The starting design was a 120-residue nanobody directed against an anti-sigma factor antagonist from Micromonospora.

Target: MHTKPGQLLSTSVADLRITLTNIGGHLLRVSVAGEVDFATSDELRAALDAVLADLTGTPVEVDLAEVPFLDSSGVHALLDAYAGAADRDCRLVVANAQPVVRRVLEITGVLALLGLAPAGR

Starting nanobody: QVQLVESGGGLVQAGGSLRLSCAASGSGFNVLAMGWYRQAPGKQREVVATSRPDGSTNYADSVKGRFTISRDNDKNTVDLQMNNLKPEDTADYYCRAFVYLTDYRFYAYWGQGTQVTVSS

The two are predicted to dock like this:
């Protein structure tokens, strides 16, 4: 009989959480919360793939406001989603990246492909 | 509500094998991904192996060629066959399921963990 570490150690890095919001019926917002790194990037990709599988032509905005960290594996997940969106005639953009994440997106060239909507919305 | 139950951990000598198993149960969800993670004392939790909805798998470099993940989507189970175990594989092993809830939320659930100890 032992207390399981995962239950007591919810102080670990926050788990990835993703929520979908329809904006006026013509934009789907995918709000991502948590760190995106090699441990979670496959989940981000799986969620985006699942979202895109049900769409044709609907613009998708990946809201990164609650993503405090994103590394190269996260970049790859976003690029794969971008390619999948193009295959379905869906525009995919990223929005609200925090400064450190925005820097990663800039130095990897991702902003040239996905764009970045202003945070003022 | 989703519950994950791991089994198969234990003590084994270096060079030995163990098979871990995890089943996701409950209602109101669809499993998108399942995988195995581990946390050694004093270290951060790390990914060991994942199985994606499309059947593709991903492994940490430290376990490639020694560990094999297999998934049964109909039963929502994932197993990890661990061969040629090394002392550095000693850790708590956690099952994780990333699920799609019916209200358009995606969330990860963790099992309670199963201890693997590899003695030299």
């Amino acid at each position: 009989m032992h207390t399981k570490p995962g239950q007591l150690l919810s102080t670990s890095v926050a788990d990835l959480r993703i929520t979908l919001t329809n904006i006026g019926g013509h934009l789907l917002r995918v709000s991502v919360a948590g760190e995106v790194d090699f441990a979670t990037s496959d989940e981000l990709r799986a969620a985006l793939d699942a979202v895109l599988a049900d769409l044709t032509g609907t613009p998708v905005e990946v809201d990164l406001a609650e993503v405090p960290f994103l590394d190269s594996s996260g970049v790859h997940a976003l690029l794969d989603a971008y390619a999948g969106a193009a295959d379905r005639d869906c525009r995919l953009v990223v929005a609200n990246a925090q400064p450190v994440v925005r820097r990663v997106l800039e130095i990897t060239g991702v902003l040239a492909l996905l764009g970045l909507a202003p945070a003022g919305r | 509500q989703v519950q994950l139950v791991e089994s198969g951990g234990g003590l084994v000598q270096a060079g030995g094998s163990l098979r871990l198993s995890c089943a996701a149960s409950g209602s109101g969800f669809n499993v998108l991904a399942m995988g195995w993670y581990r946390q050694a004392p004093g270290k951060q939790r790390e990914v060991v192996a994942t199985s994606r909805p499309d059947g593709s798998t991903n492994y940490a470099d430290s376990v490639k060629g020694r560990f094999t993940i297999s998934r049964d989507n109909d039963k929502n189970t994932v197993d990890l066959q661990m061969n040629n175990l090394k002392p550095e594989d000693t850790a708590d092993y956690y099952c994780r399921a990333f699920v799609y809830l019916t209200d358009y939320r995606f969330y990860a659930y963790w099992g309670q963990g199963t201890q693997v100890t590899v003695s030299s």

All structures and outcomes here were predicted by computer, and none came from an experiment. Residues are numbered sequentially along each chain, not by an antibody scheme.

The nanobody's CDR3 ran along a target strand, making backbone hydrogen bonds to Ile18 and Leu20, and laid side chains against the neighbouring helix. CDR1 and CDR2 also met that helix, while the framework covered the target's Phe38 and Ala39. Salt bridges joined binder Arg52 to target Asp42, and binder Arg96 to target Asp15 and Glu43. Every swap was made in the binder, and each variant was compared with the parent sequence, the best design up to that point.

## Leu32His

Leu32 in CDR1 rested on Ala46 and Ala50 of the target helix. With histidine there, predicted binding was far weaker, and no reliable pose emerged. The two methyl side chains probably offered a polar ring little in return for shedding its water.

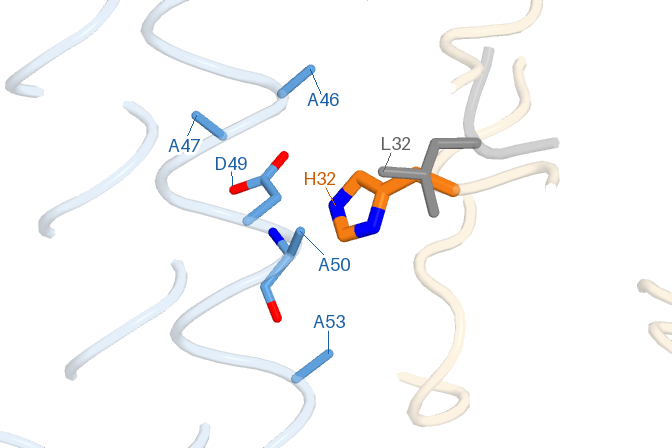
Leu32His beside target Ala46 and Ala50, with the old side chain gray, the new one orange and target residues blue. Each close-up shows one of several predicted models, with close polar atoms joined by dashes; the text counts only contacts that most of the models share.

## Phe98Leu

Phe98 in CDR3 lay against target Leu16, Glu43 and Ala47. Leucine was predicted to be deleterious, leaving the binding mode uncertain. Hydrophobicity alone was apparently not enough at this partly charged site.

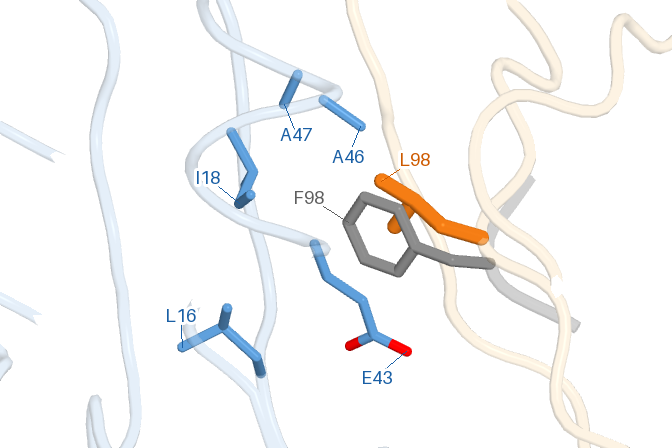
Phe98Leu with target Leu16, Glu43 and Ala47.

## Tyr104Ile

Tyr104 in CDR3 leaned on target Leu20 and shared a backbone hydrogen bond with it. Isoleucine brought a large predicted loss, and the complex could not be modelled with confidence. A flat ring may have fitted this strand edge better than a branched chain.

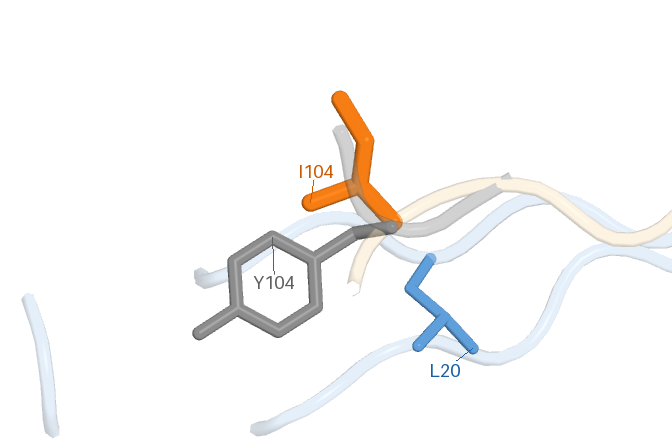
Tyr104Ile next to target Leu20.

## Phe106Leu

Phe106 in CDR3 bridged the target's strand and helix, touching Ile18, Leu20, Ala47 and Val51 while bonding to the Ile18 backbone. The leucine variant ranked far lower and had no dependable pose. The smaller side chain was probably unable to span this hydrophobic patch.

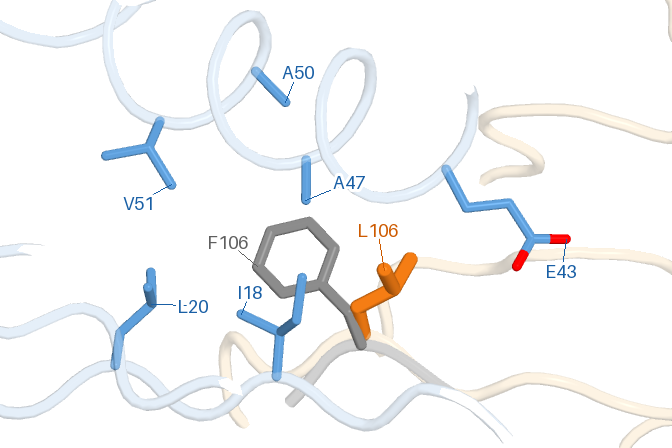
Phe106Leu laid onto the parent's pose, with target Ile18, Leu20, Ala47 and Val51.

## Phe98Lys + Arg105Thr

Lysine replaced the ring that met target Leu16, Glu43 and Ala47, and threonine replaced a CDR3 arginine that only grazed target Ile18 and Thr19. Together they were predicted to diminish binding sharply. No convincing complex formed in the model. Burying a lysine may have been costly, but this variant could not separate the swaps.

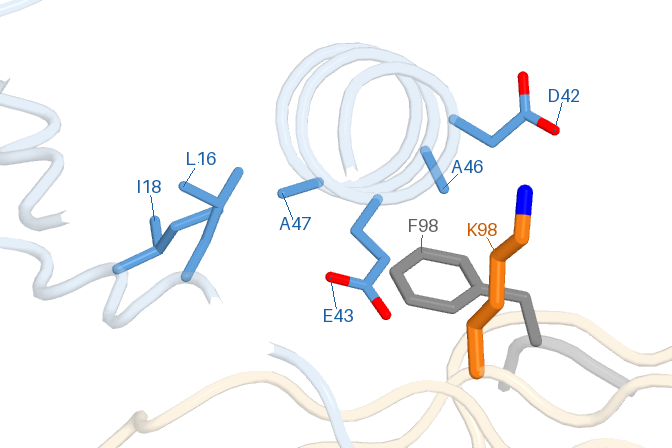
Phe98Lys near target Leu16, Glu43 and Ala47.

## Phe98Trp + Tyr104Ile

This variant enlarged the ring beside target Leu16, Glu43 and Ala47 and removed the one on target Leu20. Predicted binding was much weaker, with the placement unresolved. Tyr104Ile had caused a large loss by itself, so little could be inferred about tryptophan.

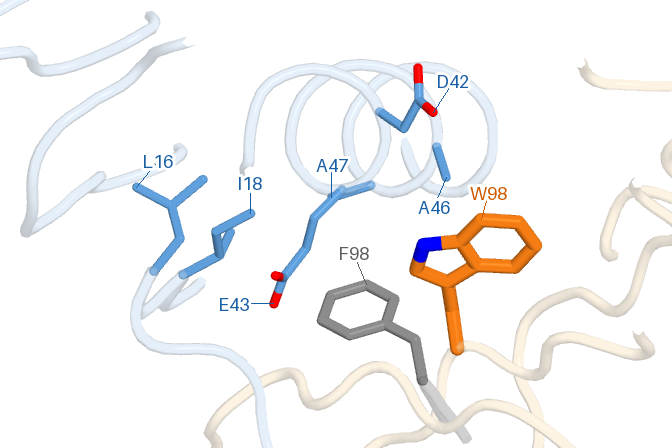
Phe98Trp among target Leu16, Ile18, Glu43 and Ala47.

## Val31Pro + Phe98Gln

Val31 in CDR1, which had no lasting target contact, became proline, while Phe98, against target Leu16, Glu43 and Ala47, became glutamine. The pair was predicted to be beneficial, and both swaps entered the parent sequence.

Gln98 lay against target Glu43 and hydrogen-bonded to its backbone, whereas Pro31 found no steady partner. Binder Ala33 now reached target Glu43, and binder Arg52 reached target Ala46, although binder Tyr107 and Trp110 let go of target Arg17 and Asp15, respectively. The amide may have suited this partly polar site, and proline may have stiffened CDR1, but neither was tested alone.

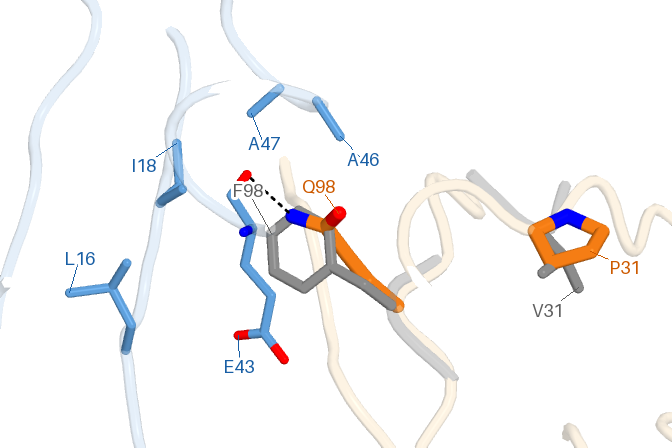
Val31Pro + Phe98Gln, with target Leu16, Glu43, Ala46 and Ala47.

## Tyr104Phe

This swap removed the hydroxyl from the tyrosine resting on target Leu20. It was predicted to be neutral, and the parent sequence kept tyrosine. Phenylalanine preserved both the packing and the backbone hydrogen bond, suggesting that the ring mattered more than its hydroxyl.

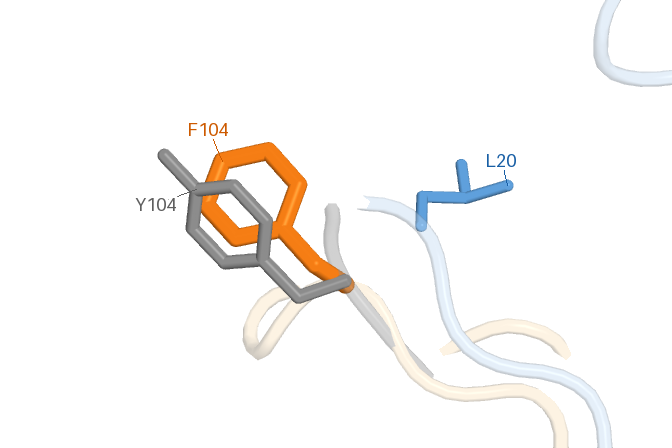
Tyr104Phe beside target Leu20.

## Gln98Arg + Phe106Ile

Gln98 had bonded to the backbone of target Glu43, and Phe106 had covered the patch between strand and helix. Replacing them with arginine and isoleucine gave a steep predicted loss and no trustworthy pose. Removal of the ring was a plausible cause, given Phe106Leu, though arginine's bulk may have contributed.

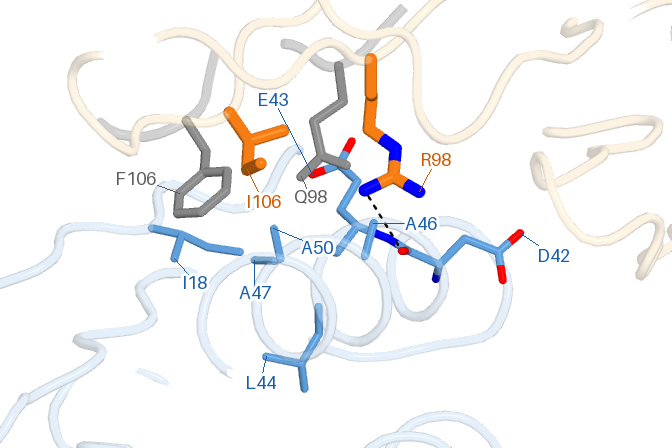
Gln98Arg + Phe106Ile with target Ile18, Glu43, Ala47 and Ala50.

## Thr50Ile + Arg52Asn

Both CDR2 residues held target Asp42, Thr50 by a hydrogen bond and Arg52 by a salt bridge. Arg52 also touched target Arg45 and Ala46. The double swap ranked far below the parent sequence and could not be placed reliably. Depriving the carboxylate of these partners probably outweighed any relief of repulsion between the two arginines.

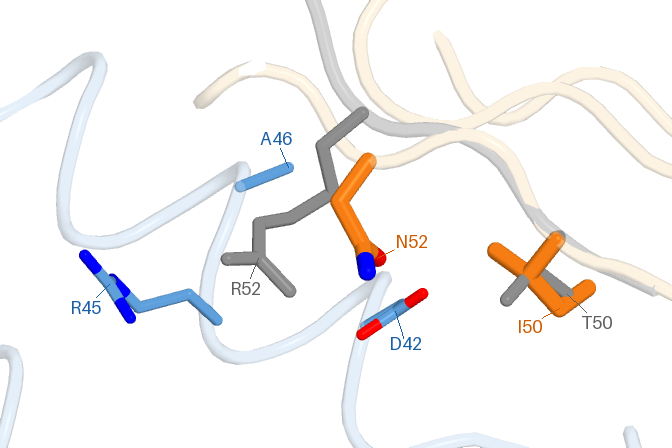
Thr50Ile + Arg52Asn superimposed on the parent's pose, with target Asp42, Arg45 and Ala46.

## Arg96Asn + Tyr104Asn

Arg96 in CDR3 paired with target Asp15 and Glu43 and bonded to the backbone of target Ala14, while Tyr104 met target Leu20. Asparagine at both positions was predicted to be strongly deleterious. No clear binding mode remained, and the missing charge, the missing ring or both could have been responsible.

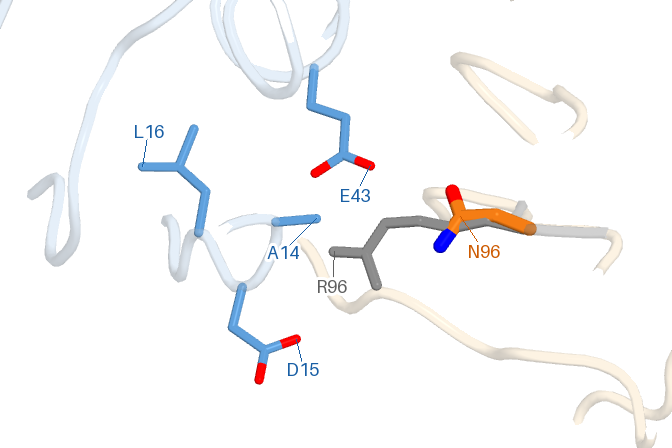
Arg96Asn laid onto the parent's pose, near target Ala14, Asp15 and Glu43.

## Phe106Met

A flexible thioether replaced the ring that spanned target Ile18, Leu20, Ala47 and Val51. Predicted binding was weaker. Methionine still reached the first three residues but lost Val51 and the backbone hydrogen bond to Ile18. The rigid ring therefore seemed both to fill the patch and to steady the strand pairing.

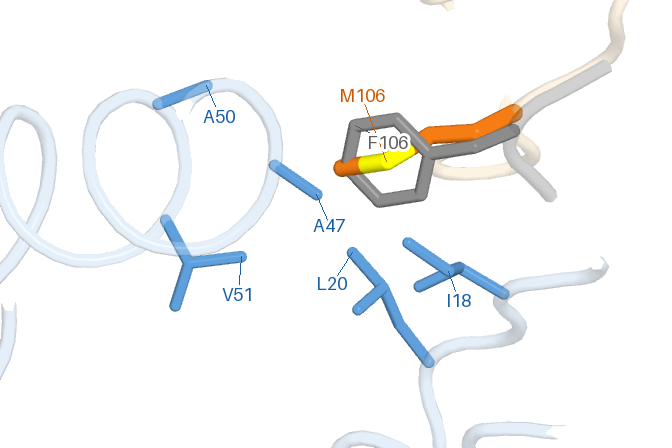
Phe106Met among target Ile18, Leu20, Ala47 and Val51.

## Arg105Phe

Arg105 made only glancing contact with target Ile18 and Thr19. Phenylalanine in its place was predicted to diminish binding greatly, and the pose became uncertain. The arginine's sparse contacts did not explain so large an effect.

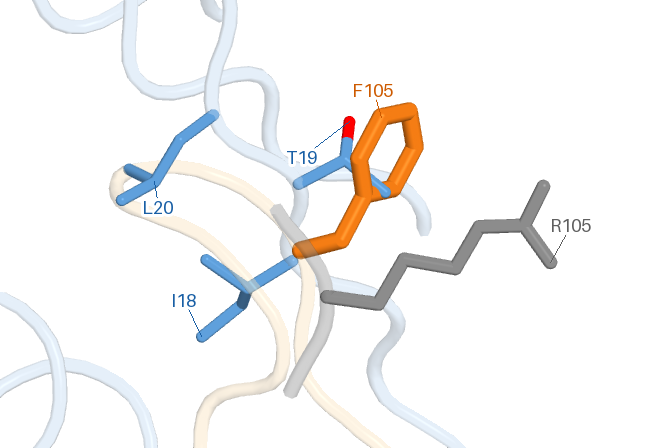
Arg105Phe overlaid on the parent's pose, beside target Ile18, Thr19 and Leu20.

## Leu32Tyr + Tyr109Arg

In this parent, Leu32 only brushed target Ala46 and Ala50, and Tyr109 in CDR3 had no persistent target contact. The variant ranked much lower, without a well-defined complex. Tyrosine may have crowded the helix, or arginine may have disturbed CDR3.

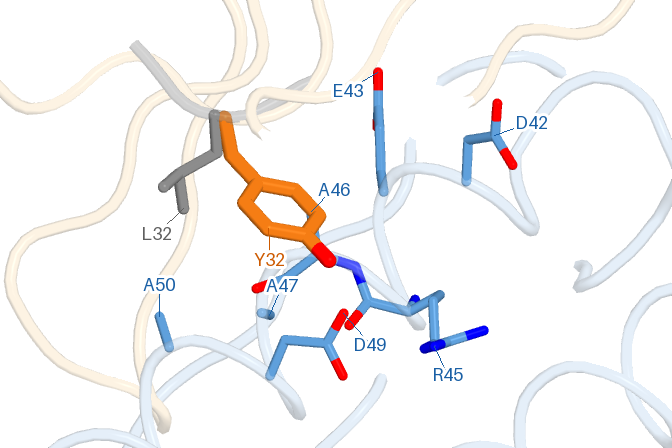
Leu32Tyr placed on the parent's pose, with target Ala46, Asp49 and Ala50.

## Arg105Thr

The arginine that skimmed target Ile18 and Thr19 was changed to threonine, this time alone. The result was a large predicted gain, and the swap was carried forward.

Thr105 hydrogen-bonded to target Thr19 and nestled against target Arg17. Elsewhere, binder Tyr37, Phe106 and Tyr107 gained contacts with target Val13, Ala50 and Arg17, respectively. Threonine favors extended backbones and offers a short-range hydroxyl that arginine and phenylalanine lack, so it probably improved the strand pairing. In hindsight, lysine was the likelier liability in Phe98Lys + Arg105Thr, although that variant had a different parent.

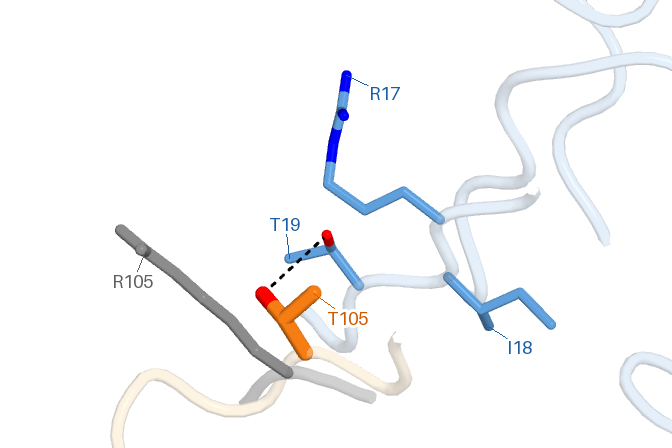
Arg105Thr with target Arg17, Ile18 and Thr19.

## Thr50Lys

Thr50 in CDR2 touched target Asp42 and hydrogen-bonded to it. Lysine made predicted binding far weaker. It did form a salt bridge with Asp42 and a hydrogen bond to the backbone of target Phe38, but binder Leu32, Tyr37 and Arg52 lost contact with target Ala46, Val13 and Arg45, respectively. The long side chain seemed to win local interactions at the expense of the wider fit.

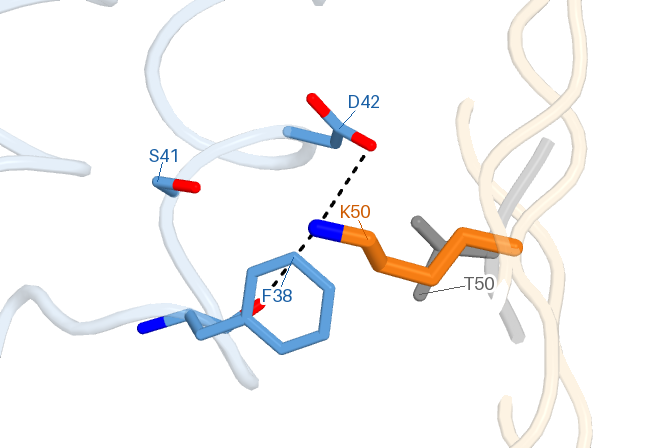
Thr50Lys near target Phe38, Ser41 and Asp42.

## Ala108Pro

Ala108, late in CDR3, lay just within reach of target Leu16 and Glu43. Proline was predicted to boost binding substantially and was kept. Its ring sat against target Asp15, and its restricted backbone may have helped hold CDR3 in the bound shape.

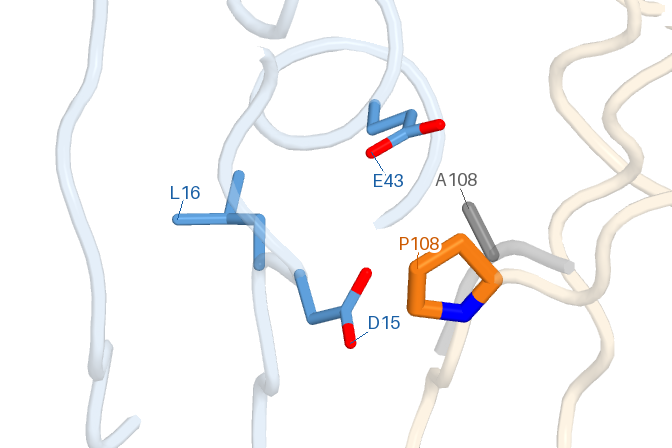
Ala108Pro beside target Asp15, Leu16 and Glu43.

## The resulting design

The best design carried Val31Pro + Phe98Gln + Arg105Thr + Ala108Pro. It ranked far higher than the starting nanobody, and its interface was predicted with confidence.

Final nanobody: QVQLVESGGGLVQAGGSLRLSCAASGSGFNPLAMGWYRQAPGKQREVVATSRPDGSTNYADSVKGRFTISRDNDKNTVDLQMNNLKPEDTADYYCRAQVYLTDYTFYPYWGQGTQVTVSS

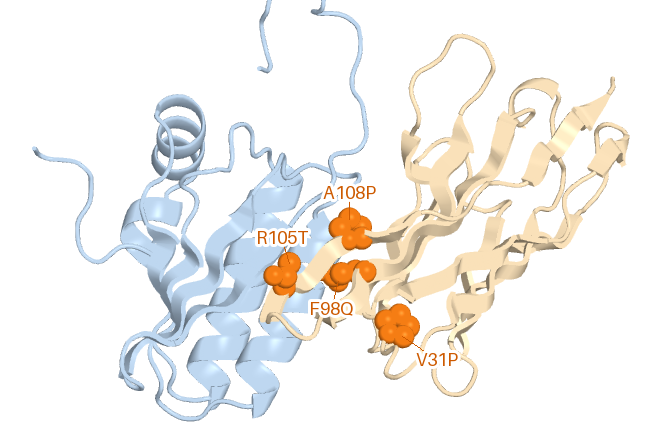
The whole final complex, with the target pale blue, the binder pale orange and side chains that differ from the start as orange spheres.

The predictions favored a binder whose CDR3 paired with the target strand from Arg17 to Leu20. That meant an aromatic ring at binder position 104, a small hydrogen-bonding threonine at 105, and phenylalanine at 106 to cover the hydrophobic patch between strand and helix. Proline was favored at 108, and glutamine at 98 together with proline at 31. The higher-ranking designs also kept partners for the target's acids: binder Thr50 and Arg52 for Asp42, and binder Arg96 for Asp15 and Glu43, though neither arginine was swapped alone.

The predictions disfavored aliphatic replacements for the binder's rings at 104 and 106, leucine at 98, phenylalanine at 105, and histidine in place of the nonpolar Leu32. They also preferred the short threonine at 50 to lysine, even though lysine added a salt bridge.